# Shaping a minibinder against a toxin

The target was a toxin, possibly a single domain of a larger protein. Its binding site was a patch of β-strands and neighboring loops that offered both hydrophobic and charged side chains.

Target sequence: MANYNLSTKAQHDLIAIYKYGIKFFGQSPATSYLQELENFLIELSDRPTLAKDASTIANGLKFYNYKAHVIFYHFENGNEIYVLRVLGKRMNFIEHL

Starting binder, a helical miniprotein of 92 residues: QNEEEEEEEEEELLVIAILEAVEVVVEENEEEGASVGEIIENVVKLPKSVFKALRKGNLKRALNIVRKMKLPRKRLVLKVLKRAFRVFKQLQ

A model of the two together, with the target as the first chain:
Amino acid sequence: MANYNLSTKAQHDLIAIYKYGIKFFGQSPATSYLQELENFLIELSDRPTLAKDASTIANGLKFYNYKAHVIFYHFENGNEIYVLRVLGKRMNFIEHL
Amino acid sequence: QNEEEEEEEEEELLVIAILEAVEVVVEENEEEGASVGEIIENVVKLPKSVFKALRKGNLKRALNIVRKMKLPRKRLVLKVLKRAFRVFKQLQ
């Protein structure tokens, strides 16, 4: 089974994503999104061909556009990935006002 | 060997700086309607020479290369590079 590890900043990113989800969509949708995101991290580790290349920036850097977020990572030992950041695709607060 | 390790460390610092810059610039420019994903797609299309110039402390060269390119959201990409350079210098 493939696995992933999160940087300290990526852990904080996931916490921020969860808090944002609770605030705007409620606890149930926020929990579901976080679970789906974490399951997808496992899929990224298992399917190297999904990775988009960011090697122009730094050797081995990968990214993937996942729903409302962009995941930045690189591959490590075996099927493991190290997740550097999970950045939000901007939610348009103006559209929701 | 020592030079090679220093280059790898600078690449790592610049990655941190760029990712921070993208997040901040997109957030500060919400009215533009761009997403992090859209901006990253444009940043990864930049030639390696742009990032090499940033690591060598030459912001002017990096910006001049990008200014000559045709790419979507160029104004935001330029803002990302400017902020990333500032963050990068702080991390060193």

The target's strands presented Phe63, Val70, Phe72, Arg85 and Leu87, while its loops supplied the stretches from Lys52 to Leu61 and from Lys89 to Met91. The binder met this surface with its first three helices.

All structures and binding outcomes described here were computational predictions, and none was measured. Each trial altered the working design, meaning the best binder so far, and substitutions were carried forward only when they improved on it.

## Helix 1, helix 3 and the loop before helix 3

Trial 1 combined p.Leu46Glu and p.Phe51Met. The binder's Leu46, in the loop before helix 3, had only grazed target Thr56, while Phe51 in helix 3 had rested against target Thr56 and Ile57. The predicted verdict was a large loss. The variant could not be placed reliably on the target, so its contacts were unknown. Losing an aromatic ring or adding a charge to the loop might have been responsible, but the trial could not separate the two.

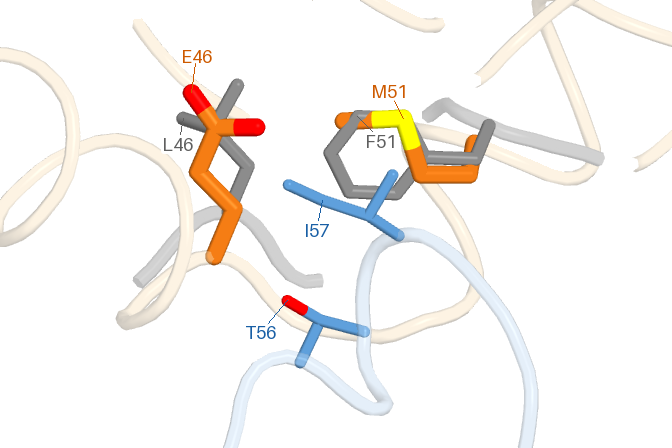
The sites of p.Leu46Glu and p.Phe51Met with target Thr56 and Ile57, showing old side chains in gray, new ones in orange and target residues in blue. Each close-up shows one of several predicted models, with close polar atoms joined by dashes; the text follows the consensus of the predictions, so the two can differ.

Trial 2 made p.Glu23Val in helix 1. The glutamate had formed a salt bridge with target Arg85 and touched target Leu87, although it also lay near the like charge of target Asp13. The calculations indicated that the substitution strongly disfavored complex formation. Valine kept the Leu87 contact but could not pair with the arginine, and binder Val36 lost touch with target Val70. The salt bridge appeared to be worth more than any relief from repulsion, even with new hydrogen bonds to the target backbone elsewhere.

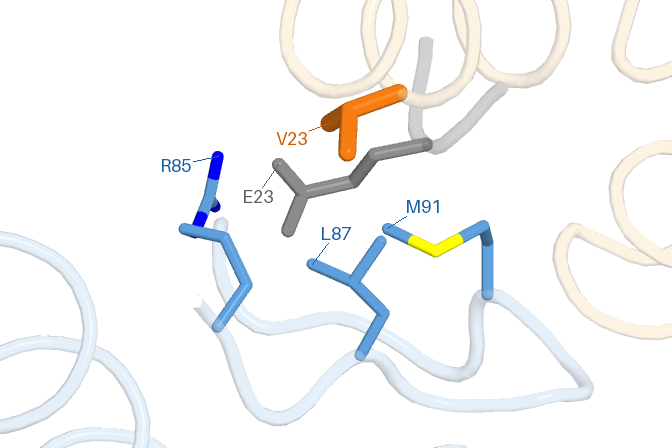
Binder substitution p.Glu23Val with target Arg85, Leu87 and Met91.

Trial 3 introduced p.Phe51Leu, replacing the ring that lay against target Thr56 and Ile57. The predicted binding outlook was strongly negative. Leucine reached the same residues, but binder Lys48 left Thr56, and binder Val15 moved from target Leu61 to Ile57 and Ala58. A broad, flat ring may have seated this target loop in a way that a smaller, branched side chain could not.

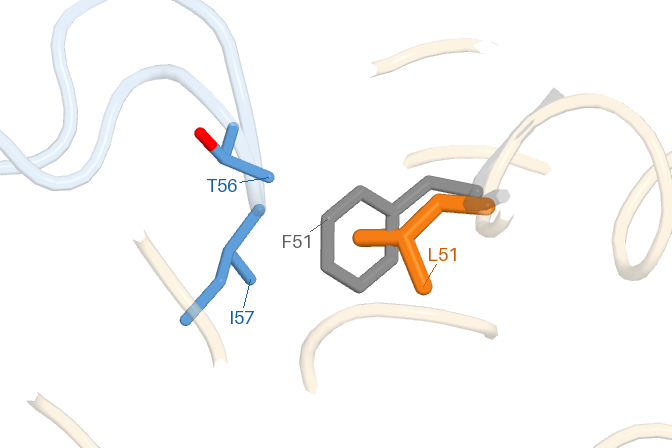
Binder substitution p.Phe51Leu with target Thr56 and Ile57.

Trial 4 paired p.Glu11Met in helix 1 with p.Leu46Phe. Glu11 had leaned on target Ala58, and Leu46 had brushed target Thr56. As a result of the pair, predicted affinity decreased. Both new side chains made much the same contacts as the old ones, while binder Val43 gained target Ile57 and binder Leu19 lost target Leu87. The more hydrophobic pair seemed to find nothing further to grip, though neither substitution could be blamed alone.

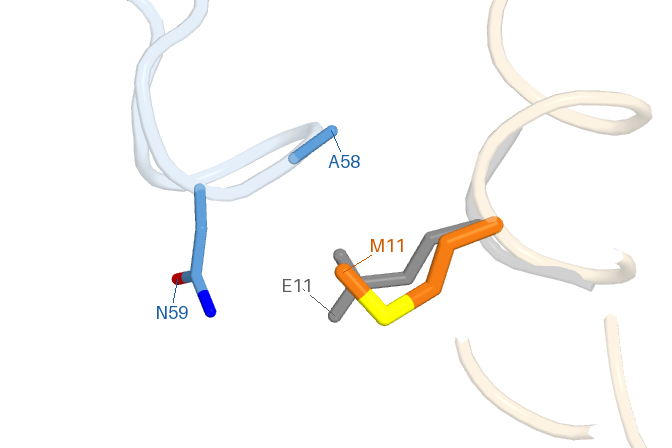
Binder substitution p.Glu11Met with target Ala58 and Asn59.

Trial 5 tested p.Glu23Thr, again replacing the partner of target Arg85 and Leu87. Benchmarked against the working design, the variant ranked lower for predicted binding. Threonine made no salt bridge and scarcely reached Leu87. A new salt bridge between binder Glu27 and target Arg90 may have made the loss milder than with valine. Together, the two replacements suggested that position 23 needed the reach and negative charge of glutamate.

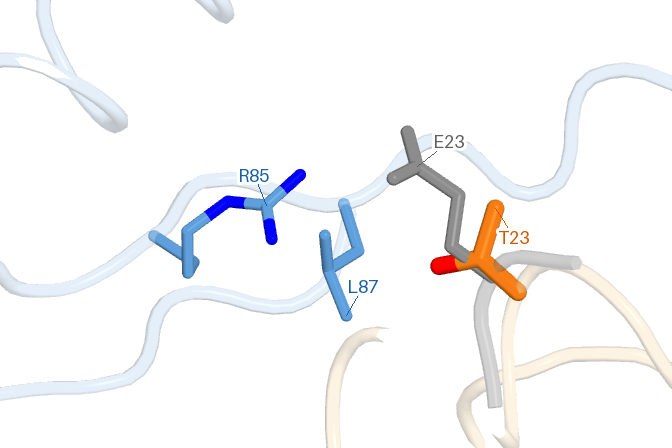
Binder substitution p.Glu23Thr with target Arg85 and Leu87.

Trial 6 made p.Lys48Leu in helix 3, where the lysine had lain against target Thr56. The computed verdict was roughly neutral, so lysine stayed. Leucine preserved the contact, and binder Glu11 gained a hydrogen bond to the backbone of target Asn59. Lysine has a long hydrocarbon stem, and that stem probably mattered more here than its charged tip.

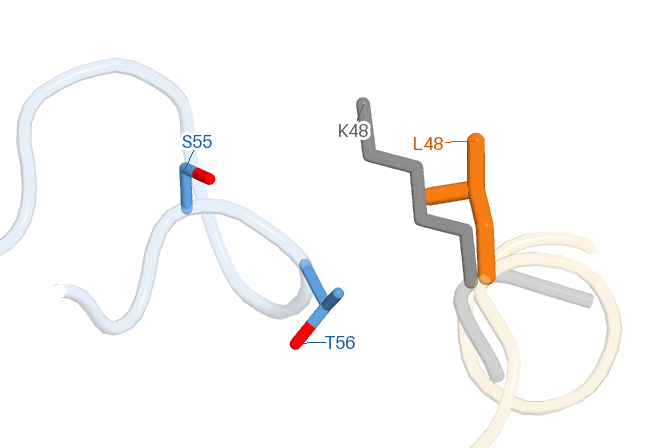
Binder substitution p.Lys48Leu with target Ser55 and Thr56.

Trial 7 brought p.Leu19Trp and p.Glu30Tyr into helix 1. Leu19 had nestled among target Phe72, Arg85 and Leu87, and Glu30 had touched target Arg90. The calculations indicated that the pair strongly disfavored complex formation. Tryptophan kept the leucine's neighbors, tyrosine found no lasting partner, and the binder shifted on the target. The bulky indole may have forced that shift, but its effect was not isolated.

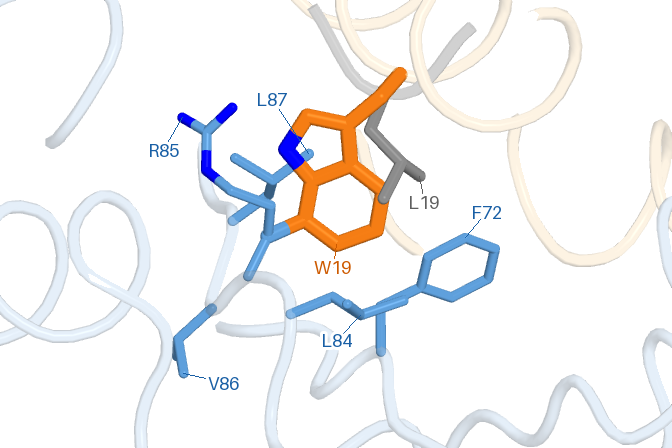
Binder substitution p.Leu19Trp with target Phe72, Leu84, Arg85, Val86 and Leu87.

Trial 8 combined p.Glu11Trp and p.Phe51Ile, replacing the residues that met target Ala58 and target Thr56 and Ile57, respectively. The modelled binding outlook was negative. Tryptophan made no stable contact, and isoleucine held only Thr56. Binder Val15 again moved from target Leu61 to Ile57, as it had with leucine at position 51. This echo suggested that the phenylalanine ring helped set the packing around that loop, although the tryptophan could also have contributed to the loss.

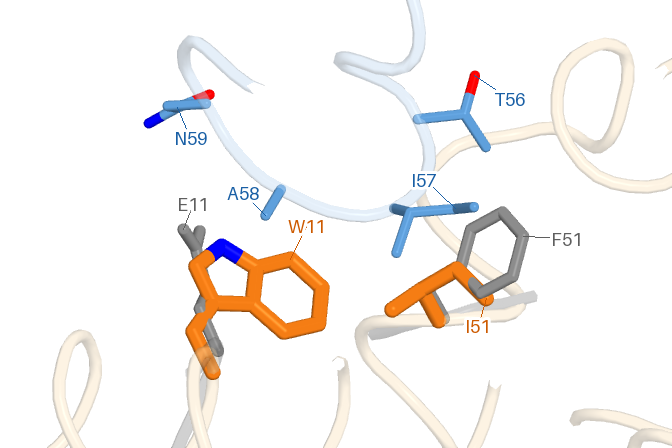
Binder substitutions p.Glu11Trp and p.Phe51Ile with target Thr56, Ile57, Ala58 and Asn59.

## Helix 2 over the target's strands

Trial 9 made p.Val44Ile. The valine had fitted against target Ala54 and Phe63, with a backbone hydrogen bond to target Thr56. As a result of the substitution, predicted affinity fell sharply. Isoleucine retained all of these interactions, so the contacts did not explain the loss. One possibility was that the space was too tight for even one extra carbon.

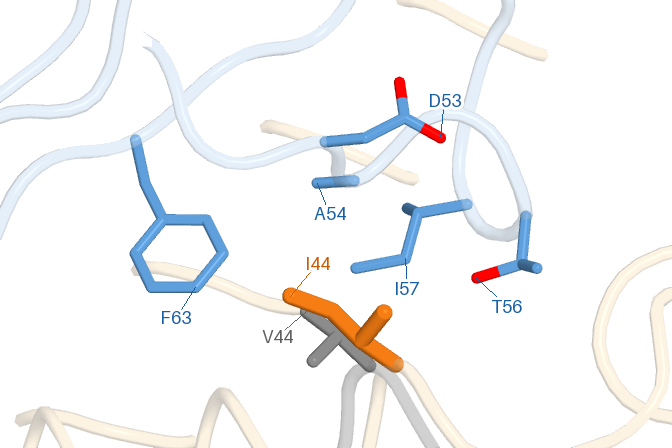
Binder substitution p.Val44Ile with target Asp53, Ala54, Thr56, Ile57 and Phe63.

Trial 10 tested p.Ile40Leu, at a residue that had sat on the rings of target Phe63 and Phe72. Against the working design, the variant ranked far lower for predicted binding. Leucine kept Phe72 but exchanged Phe63 for target Val70. Because the two side chains are isomers, the loss pointed to shape: moving the branch apparently withdrew useful packing from Phe63.

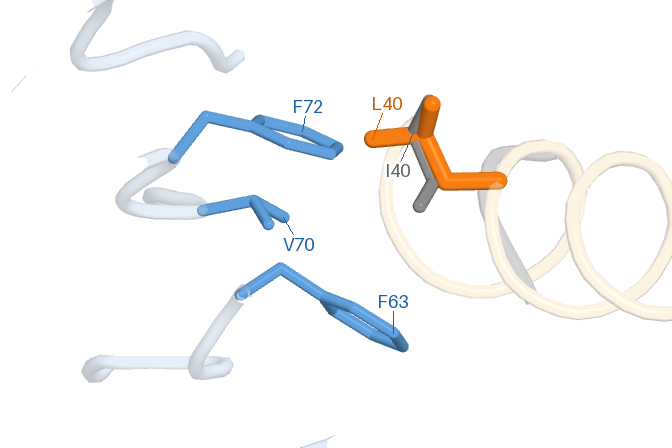
Binder substitution p.Ile40Leu with target Phe63, Val70 and Phe72.

Trial 11 introduced p.Glu41Trp. The glutamate had engaged the target through a salt bridge with Lys52, a hydrogen bond to Asn65 and contact with Phe63. The predicted verdict was a large loss. No dependable bound arrangement emerged. Tryptophan could not balance the lysine's charge, and its bulk may also have kept helix 2 from settling onto the strands.

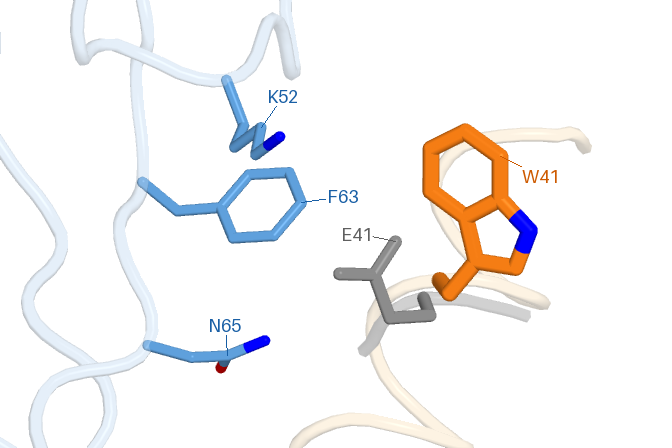
The site of p.Glu41Trp with target Lys52, Phe63 and Asn65.

## The edges of the interface

Trial 12 made p.Ser35Asp in the loop leading into helix 2, where serine had only skimmed target Arg90. The calculations indicated that the substitution favored complex formation, and it entered the working design. Aspartate lay against target Lys89 and Arg90. Binder Val36 gained target Phe72 and Lys89, and binder Val43 reached target Ile57, although binder Leu19 lost target Leu87 and binder Glu41 lost its hydrogen bond to target Asn65. A negative charge probably suited this basic loop, even though no salt bridge to it was modelled.

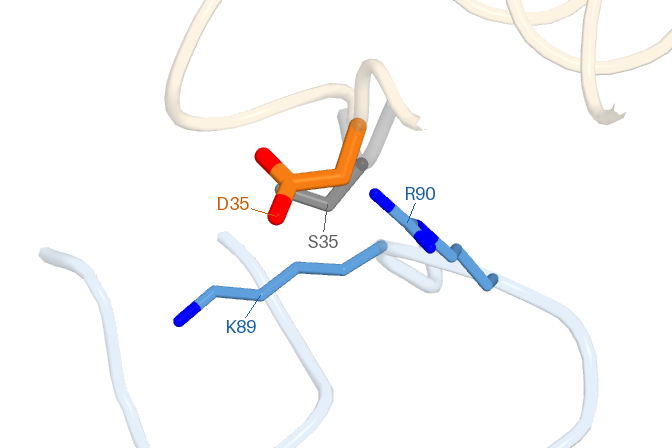
Binder substitution p.Ser35Asp with target Lys89 and Arg90.

Trial 13 tested p.Glu11Leu, replacing the helix 1 neighbor of target Ala58. The predicted binding outlook was negative. Leucine found no consistent partner on the target. This time position 11 had changed alone, and the result agreed with the earlier pairs containing methionine and tryptophan. The position was probably too exposed to reward a hydrophobic side chain.

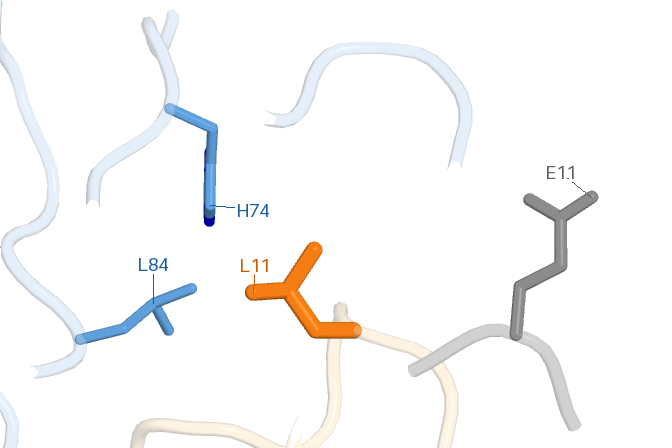
Binder substitution p.Glu11Leu, with the old binder laid onto the new pose and target His74 and Leu84 drawn.

## The hydrophobic center and its surroundings

Trial 14 combined p.Asp35Leu and p.Val44Tyr. Asp35 had contacted target Lys89 and Arg90, while Val44 had met target Ala54, Thr56 and Phe63. With these substitutions, expected affinity dropped steeply. The binder's placement became too uncertain to assign contacts. Removing the acid beside the basic loop and crowding a large ring into the valine's space were both plausible causes.

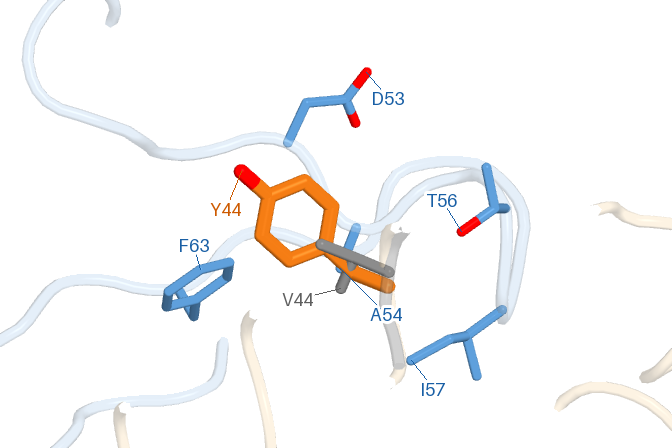
The site of p.Val44Tyr with target Asp53, Ala54, Thr56, Ile57 and Phe63.

Trial 15 paired p.Ile16Tyr with p.Val44Met. Ile16 in helix 1 had made no regular contact with the target, whereas Val44 had occupied the space by target Ala54 and Phe63. Benchmarked against the working design, the variant ranked far lower for predicted binding. Tyrosine reached target Lys9 and Leu84, and methionine added target Ile57 to the valine's interactions. These added contacts did not account for the result. Crowding at position 44 would have fitted the isoleucine and tyrosine variants there, but a cost at position 16 could not be excluded.

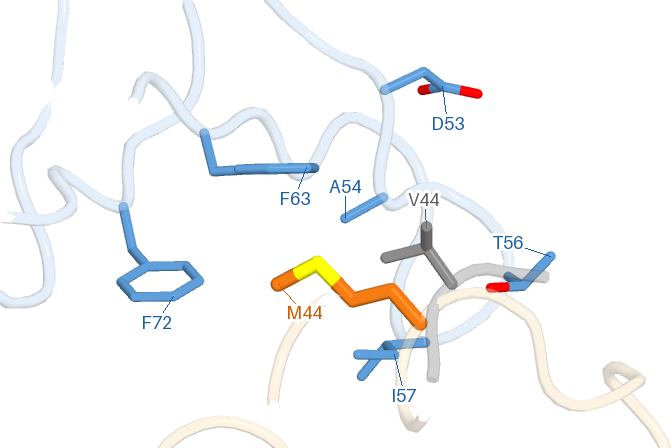
Binder substitution p.Val44Met with target Ala54, Thr56, Ile57, Phe63 and Phe72.

Trial 16 combined p.Ile40Phe and p.Val44Thr, one turn apart on helix 2. Ile40 had rested on target Phe63 and Phe72, and Val44 on target Ala54 and Phe63. The predicted verdict was a gain, and both substitutions were carried forward. Phenylalanine kept both aromatic partners and extended to target Ala54 and Ile57, while binder Val43 gave up Ile57. Threonine, close to valine in size and shape, preserved the packing and the backbone hydrogen bond to target Thr56. Binder Glu41 also settled against target Lys52. The ring may have filled the hydrophobic patch more fully while position 44 stayed compact, but neither substitution was tested alone.

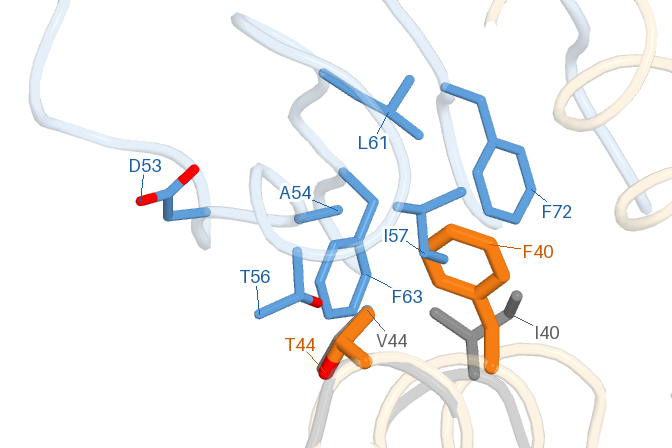
Binder substitutions p.Ile40Phe and p.Val44Thr with target Ala54, Thr56, Ile57, Leu61, Phe63 and Phe72.

## Helix 1 and helix 4

Trial 17 made p.Glu11Gln and p.Lys60Arg. Glu11 had touched target Ala58, and Lys60 in helix 4 had lacked a stable target partner. The calculations indicated that the pair was about neutral toward complex formation, so it was not kept. Glutamine retained Ala58 and formed a hydrogen bond to the backbone of target Asn59, while arginine remained unengaged. Polarity thus seemed to matter more than charge at position 11.

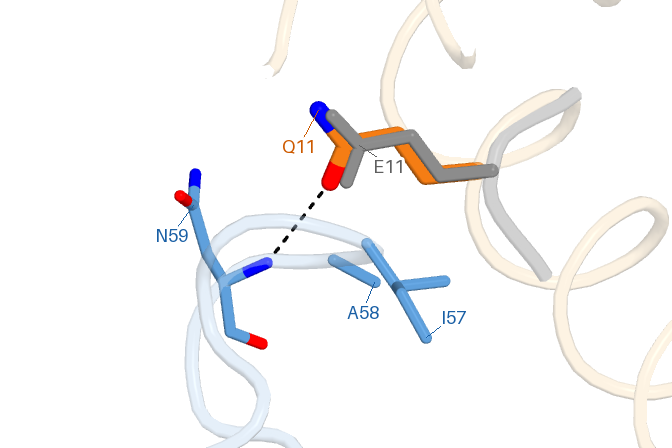
Binder substitution p.Glu11Gln with target Ile57, Ala58 and Asn59.

## The interface as a whole

The best design came from trial 16 and carried p.Ser35Asp, p.Ile40Phe and p.Val44Thr. It ranked far above the starting binder for predicted binding, and its interface was modelled with confidence.

Final sequence: QNEEEEEEEEEELLVIAILEAVEVVVEENEEEGADVGEIFENVTKLPKSVFKALRKGNLKRALNIVRKMKLPRKRLVLKVLKRAFRVFKQLQ

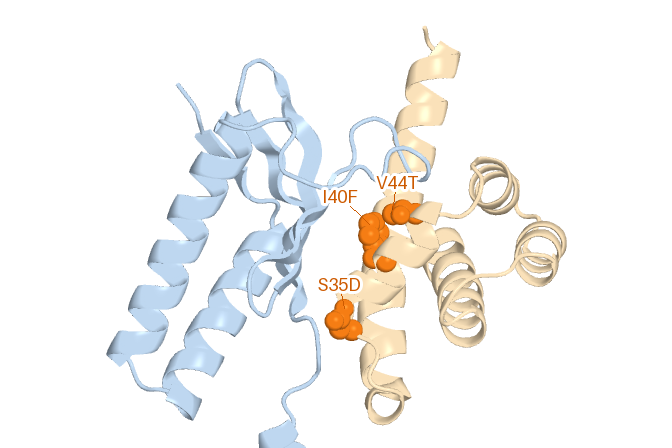
The whole final complex, with the target in pale blue, the binder in pale orange and the side chains of binder Asp35, Phe40 and Thr44 as orange spheres.

The predictions favored a closely fitted hydrophobic center. On helix 2, this meant aromatic Phe40 over target Ala54, Ile57, Phe63 and Phe72, together with a small, β-branched residue at position 44. Binder Leu19 and Val36 covered more of the target's strands, and the ring of binder Phe51 was preferred against target Thr56 and Ile57.

Around that center, the predictions favored acidic binder residues facing basic target residues: Glu23 with Arg85, Glu41 with Lys52, and Asp35 beside Lys89 and Arg90. Binder position 11 did best with a polar side chain, while position 48 accepted either lysine or leucine.

The computed results argued against removing those acids, enlarging position 44, placing leucine at position 40 or trading the ring at position 51 for an aliphatic side chain. Bulky aromatics introduced together at positions 19 and 30 also fared poorly. Extra contacts alone did not ensure better predicted binding, which appeared to depend on matching shape in the center and complementary charge at the edges.